Researcher: The target is the copper chaperone CopZ, or possibly one domain of it: MEKAILKVEGMSCSHCEKAVKNAAGSIDGVKSVEVDLSAKTVTVEYDPNAASLDAICDAIEDQGYDVERP

The starting binder is an antibody Fv, numbered sequentially along each chain: VH: QVQLVQSGGGVVQPRRSLRLSCAASGFTFSDSIMHWVRQAPGKGLEWVAVINLDGSEKYYADSVKGRFTVSRDNSKNTLYLQMNSLRAEDTSVYYCARAETTGGNIFANRRGLETWGQGTLVTVSS VL: QPVLTQPPSASGSPGQRVTISCSGSSSNIDSRRVNWYQQLPGTAPKLLIYSNSKRASGVPDRFSGSKSGTSASLAISGLQSEDEAVYYCAARAGFGTAEVVFGGGTKLTVL

In silico complex, binder last:
């Protein structure tokens, strides 16, 4: 399991939080997704053998947010 | 059928102004982020400007900032580029282009520039 | 300013496979989605590939895109004479910026 903290722009409301959790959380190998709207971060815990960080970032961007990839 | 039809180009003297128009049909214009991209004769593509869904956010290339203004009229499905203080180096074919988006975020460019106008030539010469 | 570097030209014979490269940096190619555009002579650009490898609507599957590190590639298999065009890669300039950066373009000649 690895943990990544992603900086994400464009998340302004609780609806945004649900959309991000659902999109990133639906990827096989993602264990948890936490959104901090005030810090503008998304924290993901995932199995790197089952999920790639690029796929997780792609899923968040597909919801209309900008992600700074580490 | 999805279309962007451009007009307003021509030959102008330096330091004069032109306004380009880009009329949209076949899609919901007010749900699209719109871009201007130009191409000098024999050269590559250069991004010029972008405008969000309601026109509240606009961004420009450094080469045109302060001289060009992008705008839109969603009731007329039309995108505009007002070009002031024109210079010889502004001579280009100008393209309008549509970016599909989720949520209207101008920084999230998920699908690229999916629809392009036919281009309109602006020639700035003495 | 970030630059996307493409070879100025490429060539191939009908039926062959050609690859066009696009070199960038960690702030654009590595961390951003890459798009590819085709510009046929005398026409507007057309989106071919978006999000590194996804084909736009109506684009044949002989066009494919890939990305590794700071480099992206467009591959055209089963080359046809109508593929003769200029090809551009593009990506956003960076996180939190609206600017789109285009590569210089690669003129593909079909021999």
């Amino acid at each position: 399991m690895e943990k990544a903290i992603l900086k994400v722009e464009g998340m302004s409301c609780s609806h945004c939080e649900k959309a991000v959790k659902n999109a990133a959380g639906s990827i096989d190998g993602v264990k948890s997704v936490e959104v901090d709207l005030s810090a503008k971060t998304v924290t993901v815990e995932y199995d790197p053998n089952a999920a790639s960080l690029d796929a997780i970032c792609d899923a968040i961007e597909d919801q209309g947010y900008d992600v700074e990839r580490p | 059928q999805v279309q962007l039809v451009q007009s307003g180009g021509g030959v102008v003297q330096p330091r004069r102004s032109l306004r380009l128009s880009c009329a949209a049909s076949g899609f919901t214009f007010s749900d699209s982020i719109m871009h201007w991209v130009r191409q000098a004769p024999g050269k590559g593509l250069e991004w010029v400007a972008v405008i969000n869904l309601d026109g509240s956010e606009k961004y420009y290339a450094d080469s045109v900032k302060g001289r060009f203004t992008v705008s839109r009229d969603n009731s007329k499905n039309t995108l505009y580029l007002q070009m002031n203080s024109l210079r010889a180096e502004d001579t280009s074919v100008y393209y309008c282009a549509r970016a599909e988006t989720t949520g209207g975020n101008i920084f999230a460019n998920r699908r690229g520039l999916e629809t392009w106008g036919q281009g309109t030539l602006v020639t700035v010469s003495s | 300013q970030p630059v996307l570097t493409q070879p100025p030209s490429a060539s191939g014979s009908p039926g062959q496979r050609v690859t066009i490269s696009c070199s960038g940096s960690s702030s654009n190619i590595d961390s951003r989605r890459v798009n590819w555009y085709q510009q046929l002579p005398g026409t507007a650009p057309k989106l071919l590939i978006y999000s590194n490898s996804k084909r736009a609507s109506g684009v044949p599957d002989r066009f494919s895109g890939s990305k590794s590190g700071t480099s992206a590639s467009l591959a055209i298999s089963g080359l046809q004479s109508e593929d003769e065009a200029v090809y551009y890669c593009a990506a956003r300039a960076g996180f939190g910026t609206a600017e789109v950066v285009f590569g210089g373009g690669t003129k593909l000649t079909v021999l």

How does it sit?

Modeller: All structures and effects here are predictions, with no binding measurements behind them. The antibody covers an acidic stretch of CopZ from Asp58 to Glu68, plus nearby Lys7 and Glu9. Heavy CDR3 lies along target Asp62 to Asp66. Light CDR1 offers Arg32 and Arg33 to the acids, while light CDR3 supplies Arg92, Phe95 and Gly96 around target Asp66. Each step starts from the best design so far, the baseline.

Researcher: Light Phe95 rests against target Lys7, Glu9, Asp66, Val67 and Glu68. What is F95G likely to do to binding?

Modeller: Likely diminish it, so Phe95 stays. No reliable pose emerges. Glycine has no side chain, so a broad packing surface presumably disappears.

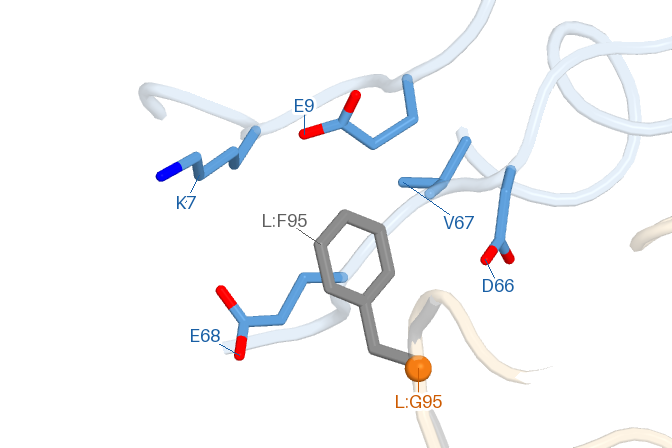
Light F95G overlaid on the earlier pose near target Lys7, Glu9 and Asp66 to Glu68, with the old side chain gray, the new residue orange and the target blue. Each close-up shows one of several predicted models, with close polar atoms joined by dashes; a bond that most other predictions lack is treated as absent in the text.

Researcher: Heavy Arg110 leans on target Asp62, and light Ser31 grazes Arg69. Do heavy R110K and light S31L make a weaker binder?

Modeller: Yes, predicted weaker, and both are dropped. The placement becomes uncertain, and the pair doesn't reveal which change is responsible.

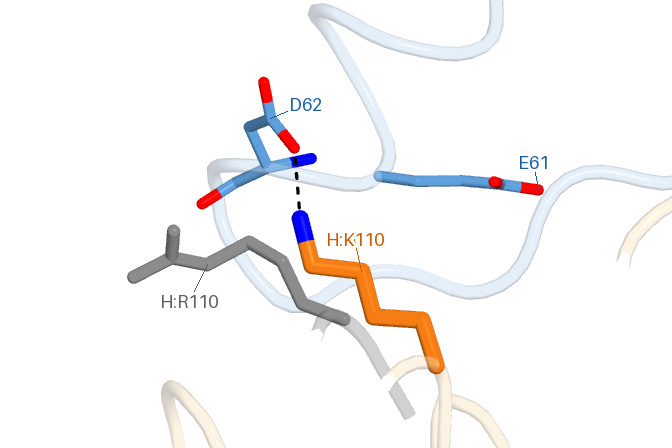
Heavy R110K beside target Glu61 and Asp62.

Researcher: Heavy Asn105 hydrogen-bonds to the backbone of target Gly64, and light Gly96 uses its own backbone to bond to Asp66. True or false: heavy N105T with light G96K weakens binding.

Modeller: False, it is predicted to strengthen, and this becomes the baseline. Thr105 nestles against target Gly10 and Tyr65, with a backbone-to-backbone bond to Gly64. Lys96 keeps the Asp66 bond and adds packing and a salt bridge with Glu9. Either the closer fit or the new charge pair could explain the gain.

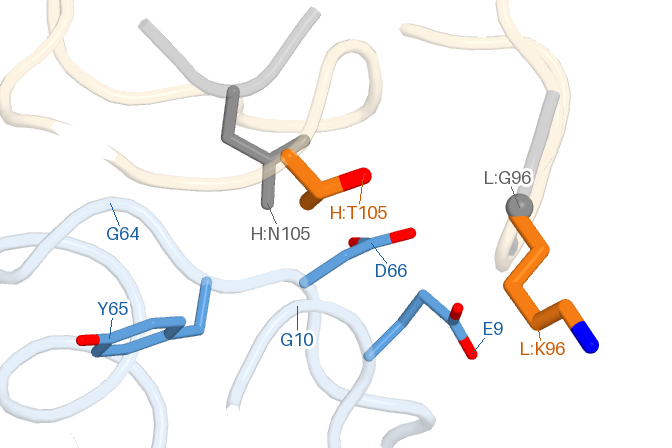
Heavy N105T and light G96K with target Glu9, Gly10, Gly64, Tyr65 and Asp66.

Researcher: Heavy Arg110 now also bonds to target Asp62's backbone. Light Arg33 forms salt bridges with Asp58, Glu61 and Asp62, and bonds to Asp58's backbone. Which way does binding move with heavy R110K and light R33G?

Modeller: Sharply downward in the prediction, with no dependable pose, so neither is kept. Removing a positive charge from that acidic cluster is a plausible cause, though Lys110 may contribute.

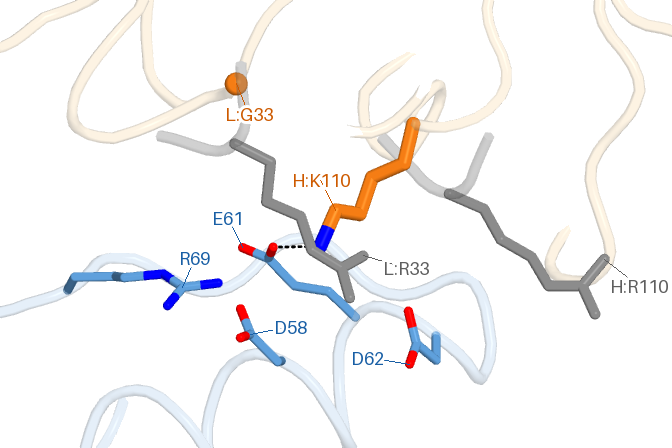
Heavy R110K and light R33G with target Asp58, Glu61, Asp62 and Arg69.

Researcher: Light Arg32 pairs with target Glu61 and Asp66, beside Arg33 and its acids. What should light R32G with R33Y do?

Modeller: Likely diminish binding greatly, and the baseline stands. The model cannot settle on a pose. Neither replacement is charged, so the loop presumably loses its attraction to the acids.

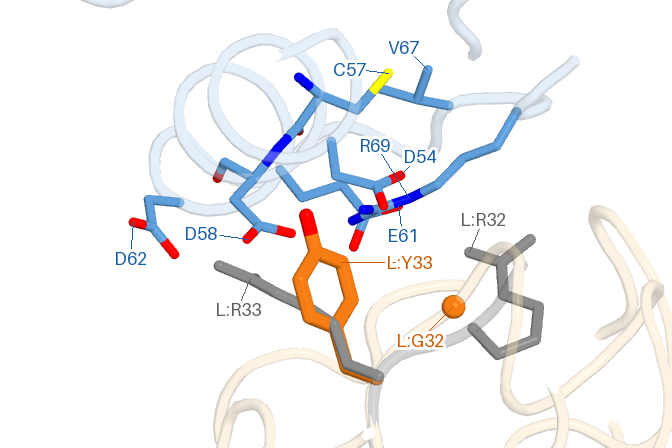
Light R32G and R33Y overlaid on the earlier pose near target Asp58, Glu61, Asp62 and Arg69.

Researcher: Heavy Gly103 has no steady contact, and light Arg92 forms a salt bridge with target Asp66. Do heavy G103T and light R92K weaken binding?

Modeller: No, it is predicted stronger, and both are carried forward. Thr103 bonds to target Gly64's backbone and packs against Gly64 and Tyr65. Lys92 preserves the salt bridge, while light Arg33 loses its packing on Asp58. Threonine's hydroxyl and methyl seem suited to exposed backbone beside a ring, but its effect isn't separated from the lysine's.

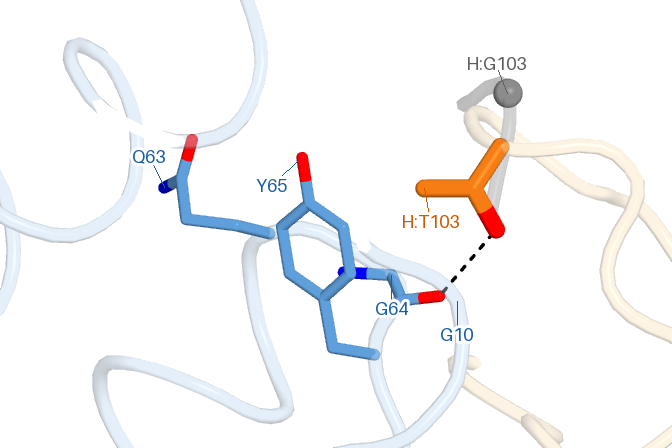
Heavy G103T with target Gly10, Gln63, Gly64 and Tyr65.

Researcher: Heavy Ala108 sits against target Gly64, and light Phe95 still spans Lys7, Glu9 and Asp66 to Glu68. True or false: heavy A108M with light F95K weakens binding.

Modeller: True, it is predicted much weaker, with no trustworthy pose, and both are discarded. Lysine may be a poor substitute for a flat ring, even near acids, and methionine may crowd the target backbone.

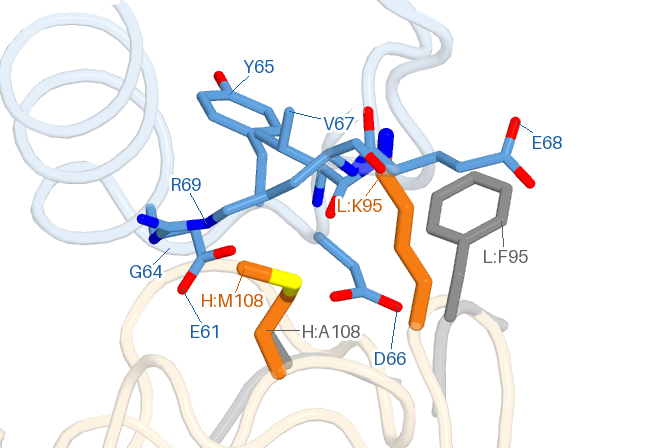
Heavy A108M and light F95K overlaid on the earlier pose near target Glu61 and Gly64 to Arg69.

Researcher: Light Ser31 only brushes target Arg69. Where does binding go with S31L alone?

Modeller: Steeply downward, by prediction, so serine stays. The pose becomes unreliable, which so faint a contact doesn't explain. A hydrophobic side chain may suit this polar edge badly.

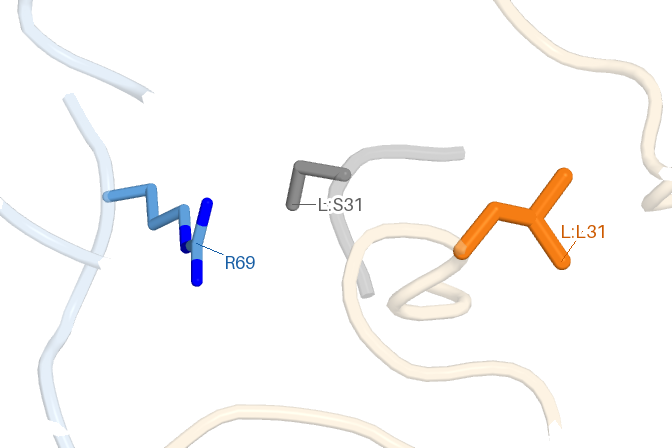
Light S31L overlaid on the earlier pose beside target Arg69.

Researcher: Heavy Arg110 bonds to target Asp62's backbone. Light Arg32 bridges to Glu61 and Asp66 and bonds to Val67's backbone. What are heavy R110E and light R32W likely to do?

Modeller: Likely reduce binding severely, and neither is kept. No convincing pose remains. Both remove positive charge facing an acidic surface, and the glutamate could add repulsion.

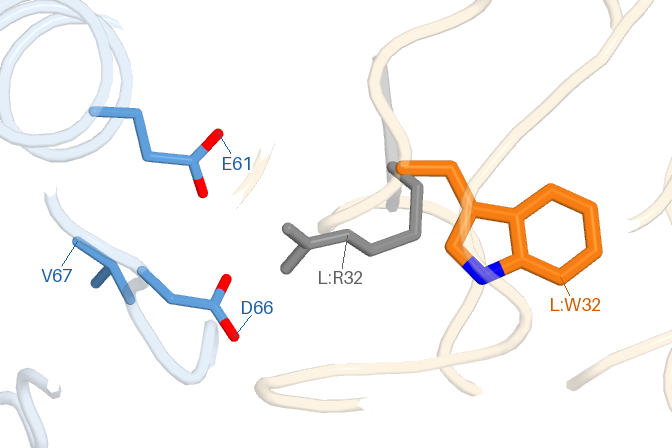
Light R32W overlaid on the earlier pose near target Glu61, Asp66 and Val67.

Researcher: Back to heavy Ala108, against target Gly64. Does A108Y make a weaker binder?

Modeller: Yes, weaker in the model, so alanine stays. Tyrosine still touches Gly64 but gains no new partner. A position this close to the target backbone probably favors a small side chain.

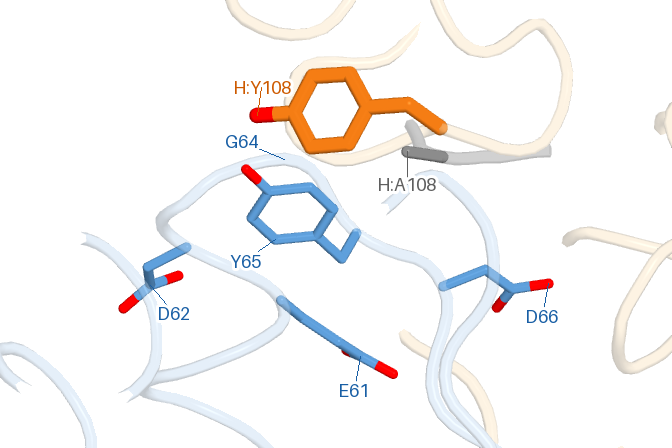
Heavy A108Y with target Glu61, Asp62, Gly64, Tyr65 and Asp66.

Researcher: Light Phe95 lies across target Lys7, Glu9 and Asp66 to Glu68, and light Thr97 skims Asp66. True or false: F95Y with T97S weakens binding.

Modeller: True, the predicted loss is large, and the baseline holds. These conservative changes leave no credible pose. Tyrosine's hydroxyl may not fit, or Thr97 may support the loop, but the contacts don't settle it.

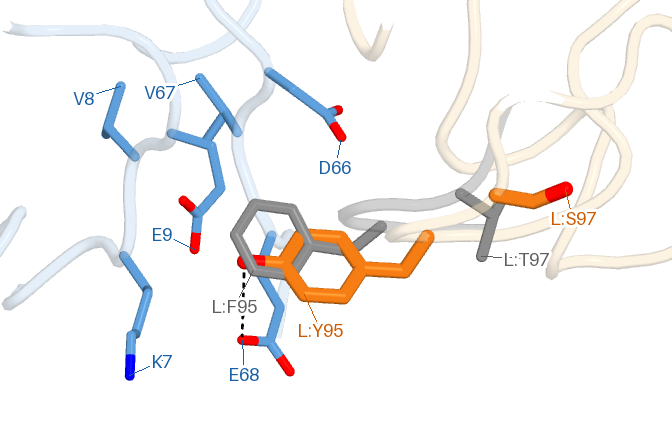
Light F95Y and T97S with target Lys7 to Glu9 and Asp66 to Glu68.

Researcher: Light Ser31 grazes target Arg69, while Arg32 engages Glu61, Asp66 and Val67. Which way does binding move with light S31Q and R32F?

Modeller: Far downward in the prediction, and both are dropped. The placement is again uncertain. Phenylalanine cannot replace arginine's salt bridges, though the glutamine may share responsibility.

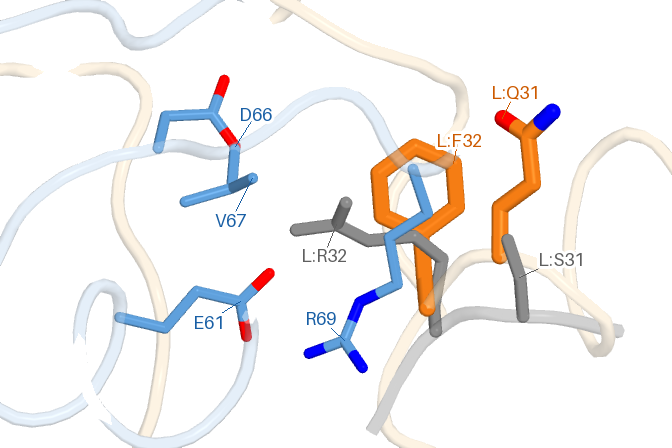
Light S31Q and R32F with target Glu61, Asp66, Val67 and Arg69.

Researcher: Light Ser31 sits by target Arg69, and Arg33 pairs with Asp58, Glu61 and Asp62. What would light S31E with R33D do?

Modeller: Likely diminish binding greatly, with no firm pose, so the baseline stays. Arg69 might welcome an acid, but the surrounding surface is mostly negative and probably repels the altered loop.

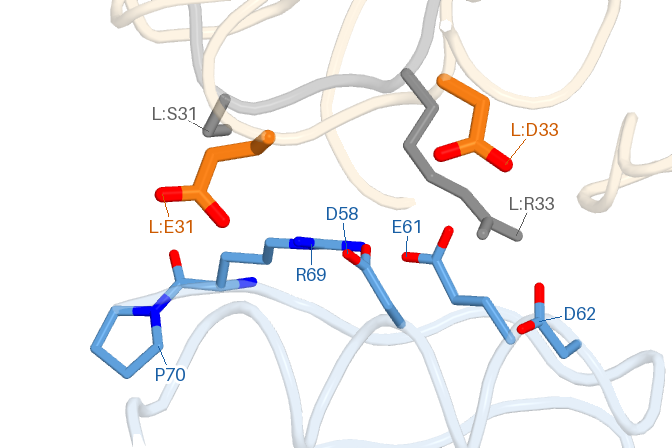
Light S31E and R33D overlaid on the earlier pose near target Asp58, Glu61, Asp62, Arg69 and Pro70.

Researcher: Again light Ser31, with its faint contact to target Arg69. Does S31K weaken binding?

Modeller: No, it is predicted stronger, and this is the new baseline. Lys31 only skims Arg69 and Pro70, while light Arg33 regains its packing on Asp58. Those contacts explain little. Leucine fared badly here, so the benefit may come from positive charge near an acidic target rather than from size.

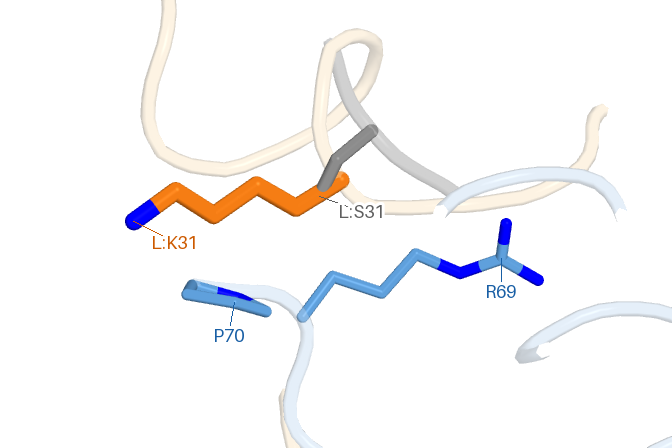
Light S31K beside target Arg69 and Pro70.

Researcher: Heavy Gly104 has no steady contact, and heavy Arg110 bonds to target Asp62's backbone. True or false: G104E with R110P weakens binding.

Modeller: True, predicted binding weakens, and neither is kept. Glu104 finds no stable partner, and Pro110 merely brushes Glu61 and Asp62. The lost hydrogen bond, the more negative charge or a constrained loop could each matter.

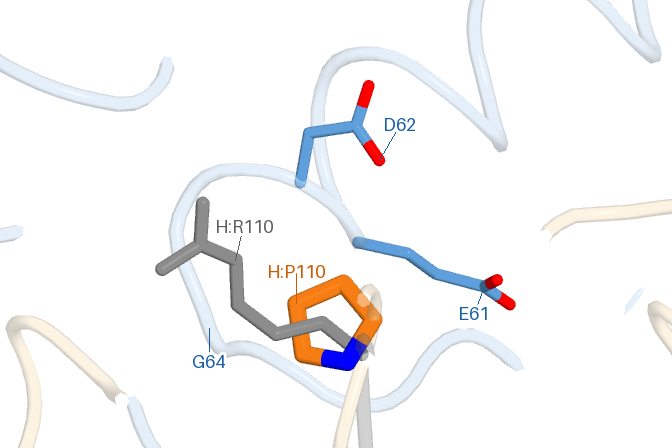
Heavy R110P with target Glu61, Asp62 and Gly64.

Researcher: Heavy Phe107 rests on target Asp66. Which direction does binding move with F107Y?

Modeller: Nowhere much; the prediction stays about flat, and Phe107 remains. Tyrosine keeps the Asp66 contact and also reaches Glu9. The shared ring apparently does the useful work.

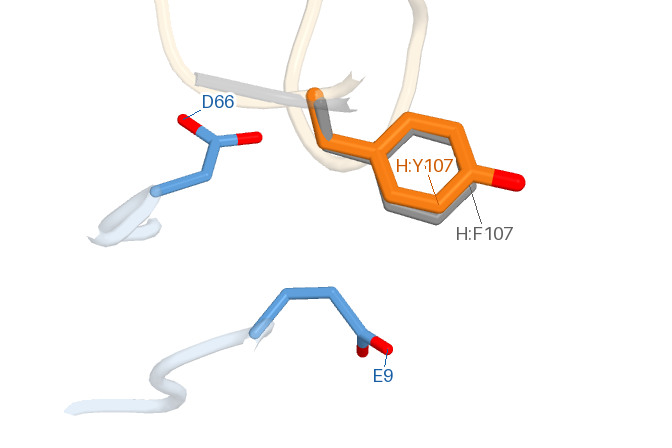
Heavy F107Y with target Glu9 and Asp66.

Researcher: With heavy Phe107 on target Asp66 and heavy Gly104 lacking a partner, what are G104E and F107Y together likely to do?

Modeller: Likely diminish binding, so both are dropped. Tyr107 again touches Glu9 and Asp66, and Glu104 has no steady contact. Light Lys31 gains a bond to target Pro70's backbone, but heavy Ala108 loses contact with Tyr65, and light Lys54 loses its salt bridge with Asp62. Since F107Y alone is about neutral, G104E is the likely cause, through its charge or the loss of glycine's flexibility.

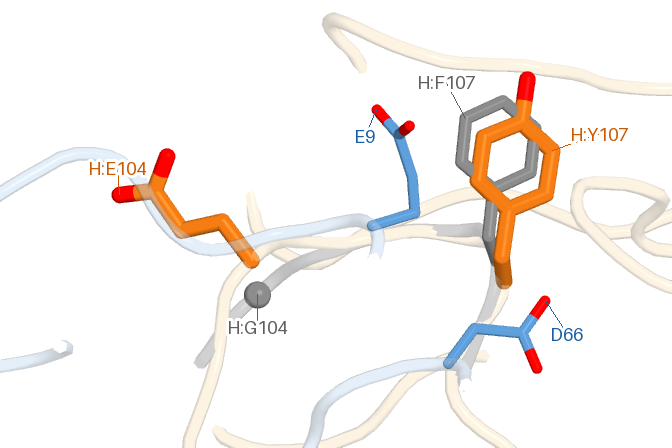
Heavy G104E and F107Y with target Glu9 and Asp66.

Researcher: Heavy Thr102 bonds to target Gln63's backbone, and light Arg33 holds Asp58, Glu61 and Asp62. Do heavy T102S and light R33Y make a weaker binder?

Modeller: Yes, predicted far weaker, with no reliable pose, and the baseline stands. Serine retains a hydroxyl whereas tyrosine gives up the charge, so I suspect R33Y, though it isn't isolated.

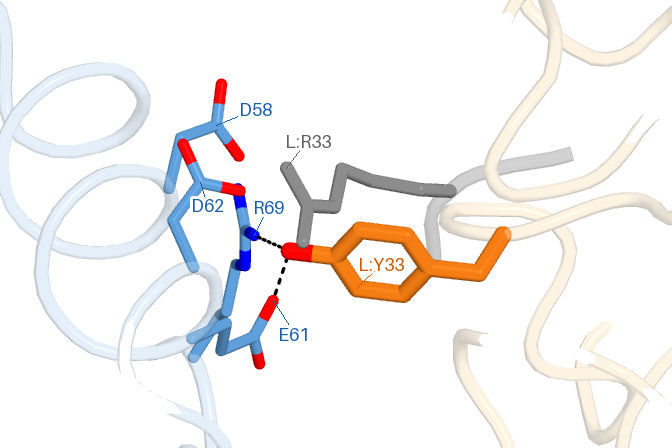
Light R33Y with target Asp58, Glu61, Asp62 and Arg69.

Researcher: Which design comes out best overall?

Modeller: The one with heavy G103T and N105T and light S31K, R92K and G96K. It is predicted to bind far better than the start, with moderate confidence in its interface: VH: QVQLVQSGGGVVQPRRSLRLSCAASGFTFSDSIMHWVRQAPGKGLEWVAVINLDGSEKYYADSVKGRFTVSRDNSKNTLYLQMNSLRAEDTSVYYCARAETTTGTIFANRRGLETWGQGTLVTVSS VL: QPVLTQPPSASGSPGQRVTISCSGSSSNIDKRRVNWYQQLPGTAPKLLIYSNSKRASGVPDRFSGSKSGTSASLAISGLQSEDEAVYYCAAKAGFKTAEVVFGGGTKLTVL

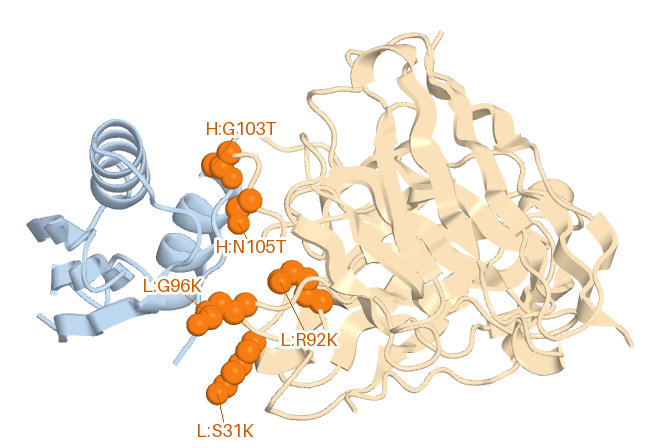
The final complex, with the target pale blue, the binder pale orange and side chains that differ from the start as orange spheres.

Researcher: What does this target want from a binder?

Modeller: The predictions favor positive charge facing its acids: light Arg33 at Asp58, Glu61 and Asp62, light Lys54 at Asp62, light Lys92 at Asp66 and light Lys96 at Glu9. Lysine also helps at light 31. They favor phenylalanine at light 95, spread across target Lys7, Glu9 and Asp66 to Glu68, and either phenylalanine or tyrosine at heavy 107.

Around target Gln63 to Tyr65 and Gly10, they favor compact side chains that pack or hydrogen-bond to backbone: threonines at heavy 102, 103 and 105, and alanine at 108. Heavy Arg110, light Arg32 and light Arg33 look worth keeping, although each is only replaced alongside another change, and Arg32 isn't among the final model's main contacts.

They disfavor added acids in these loops, bulk at heavy 108, leucine at light 31 and loss of the ring at light 95.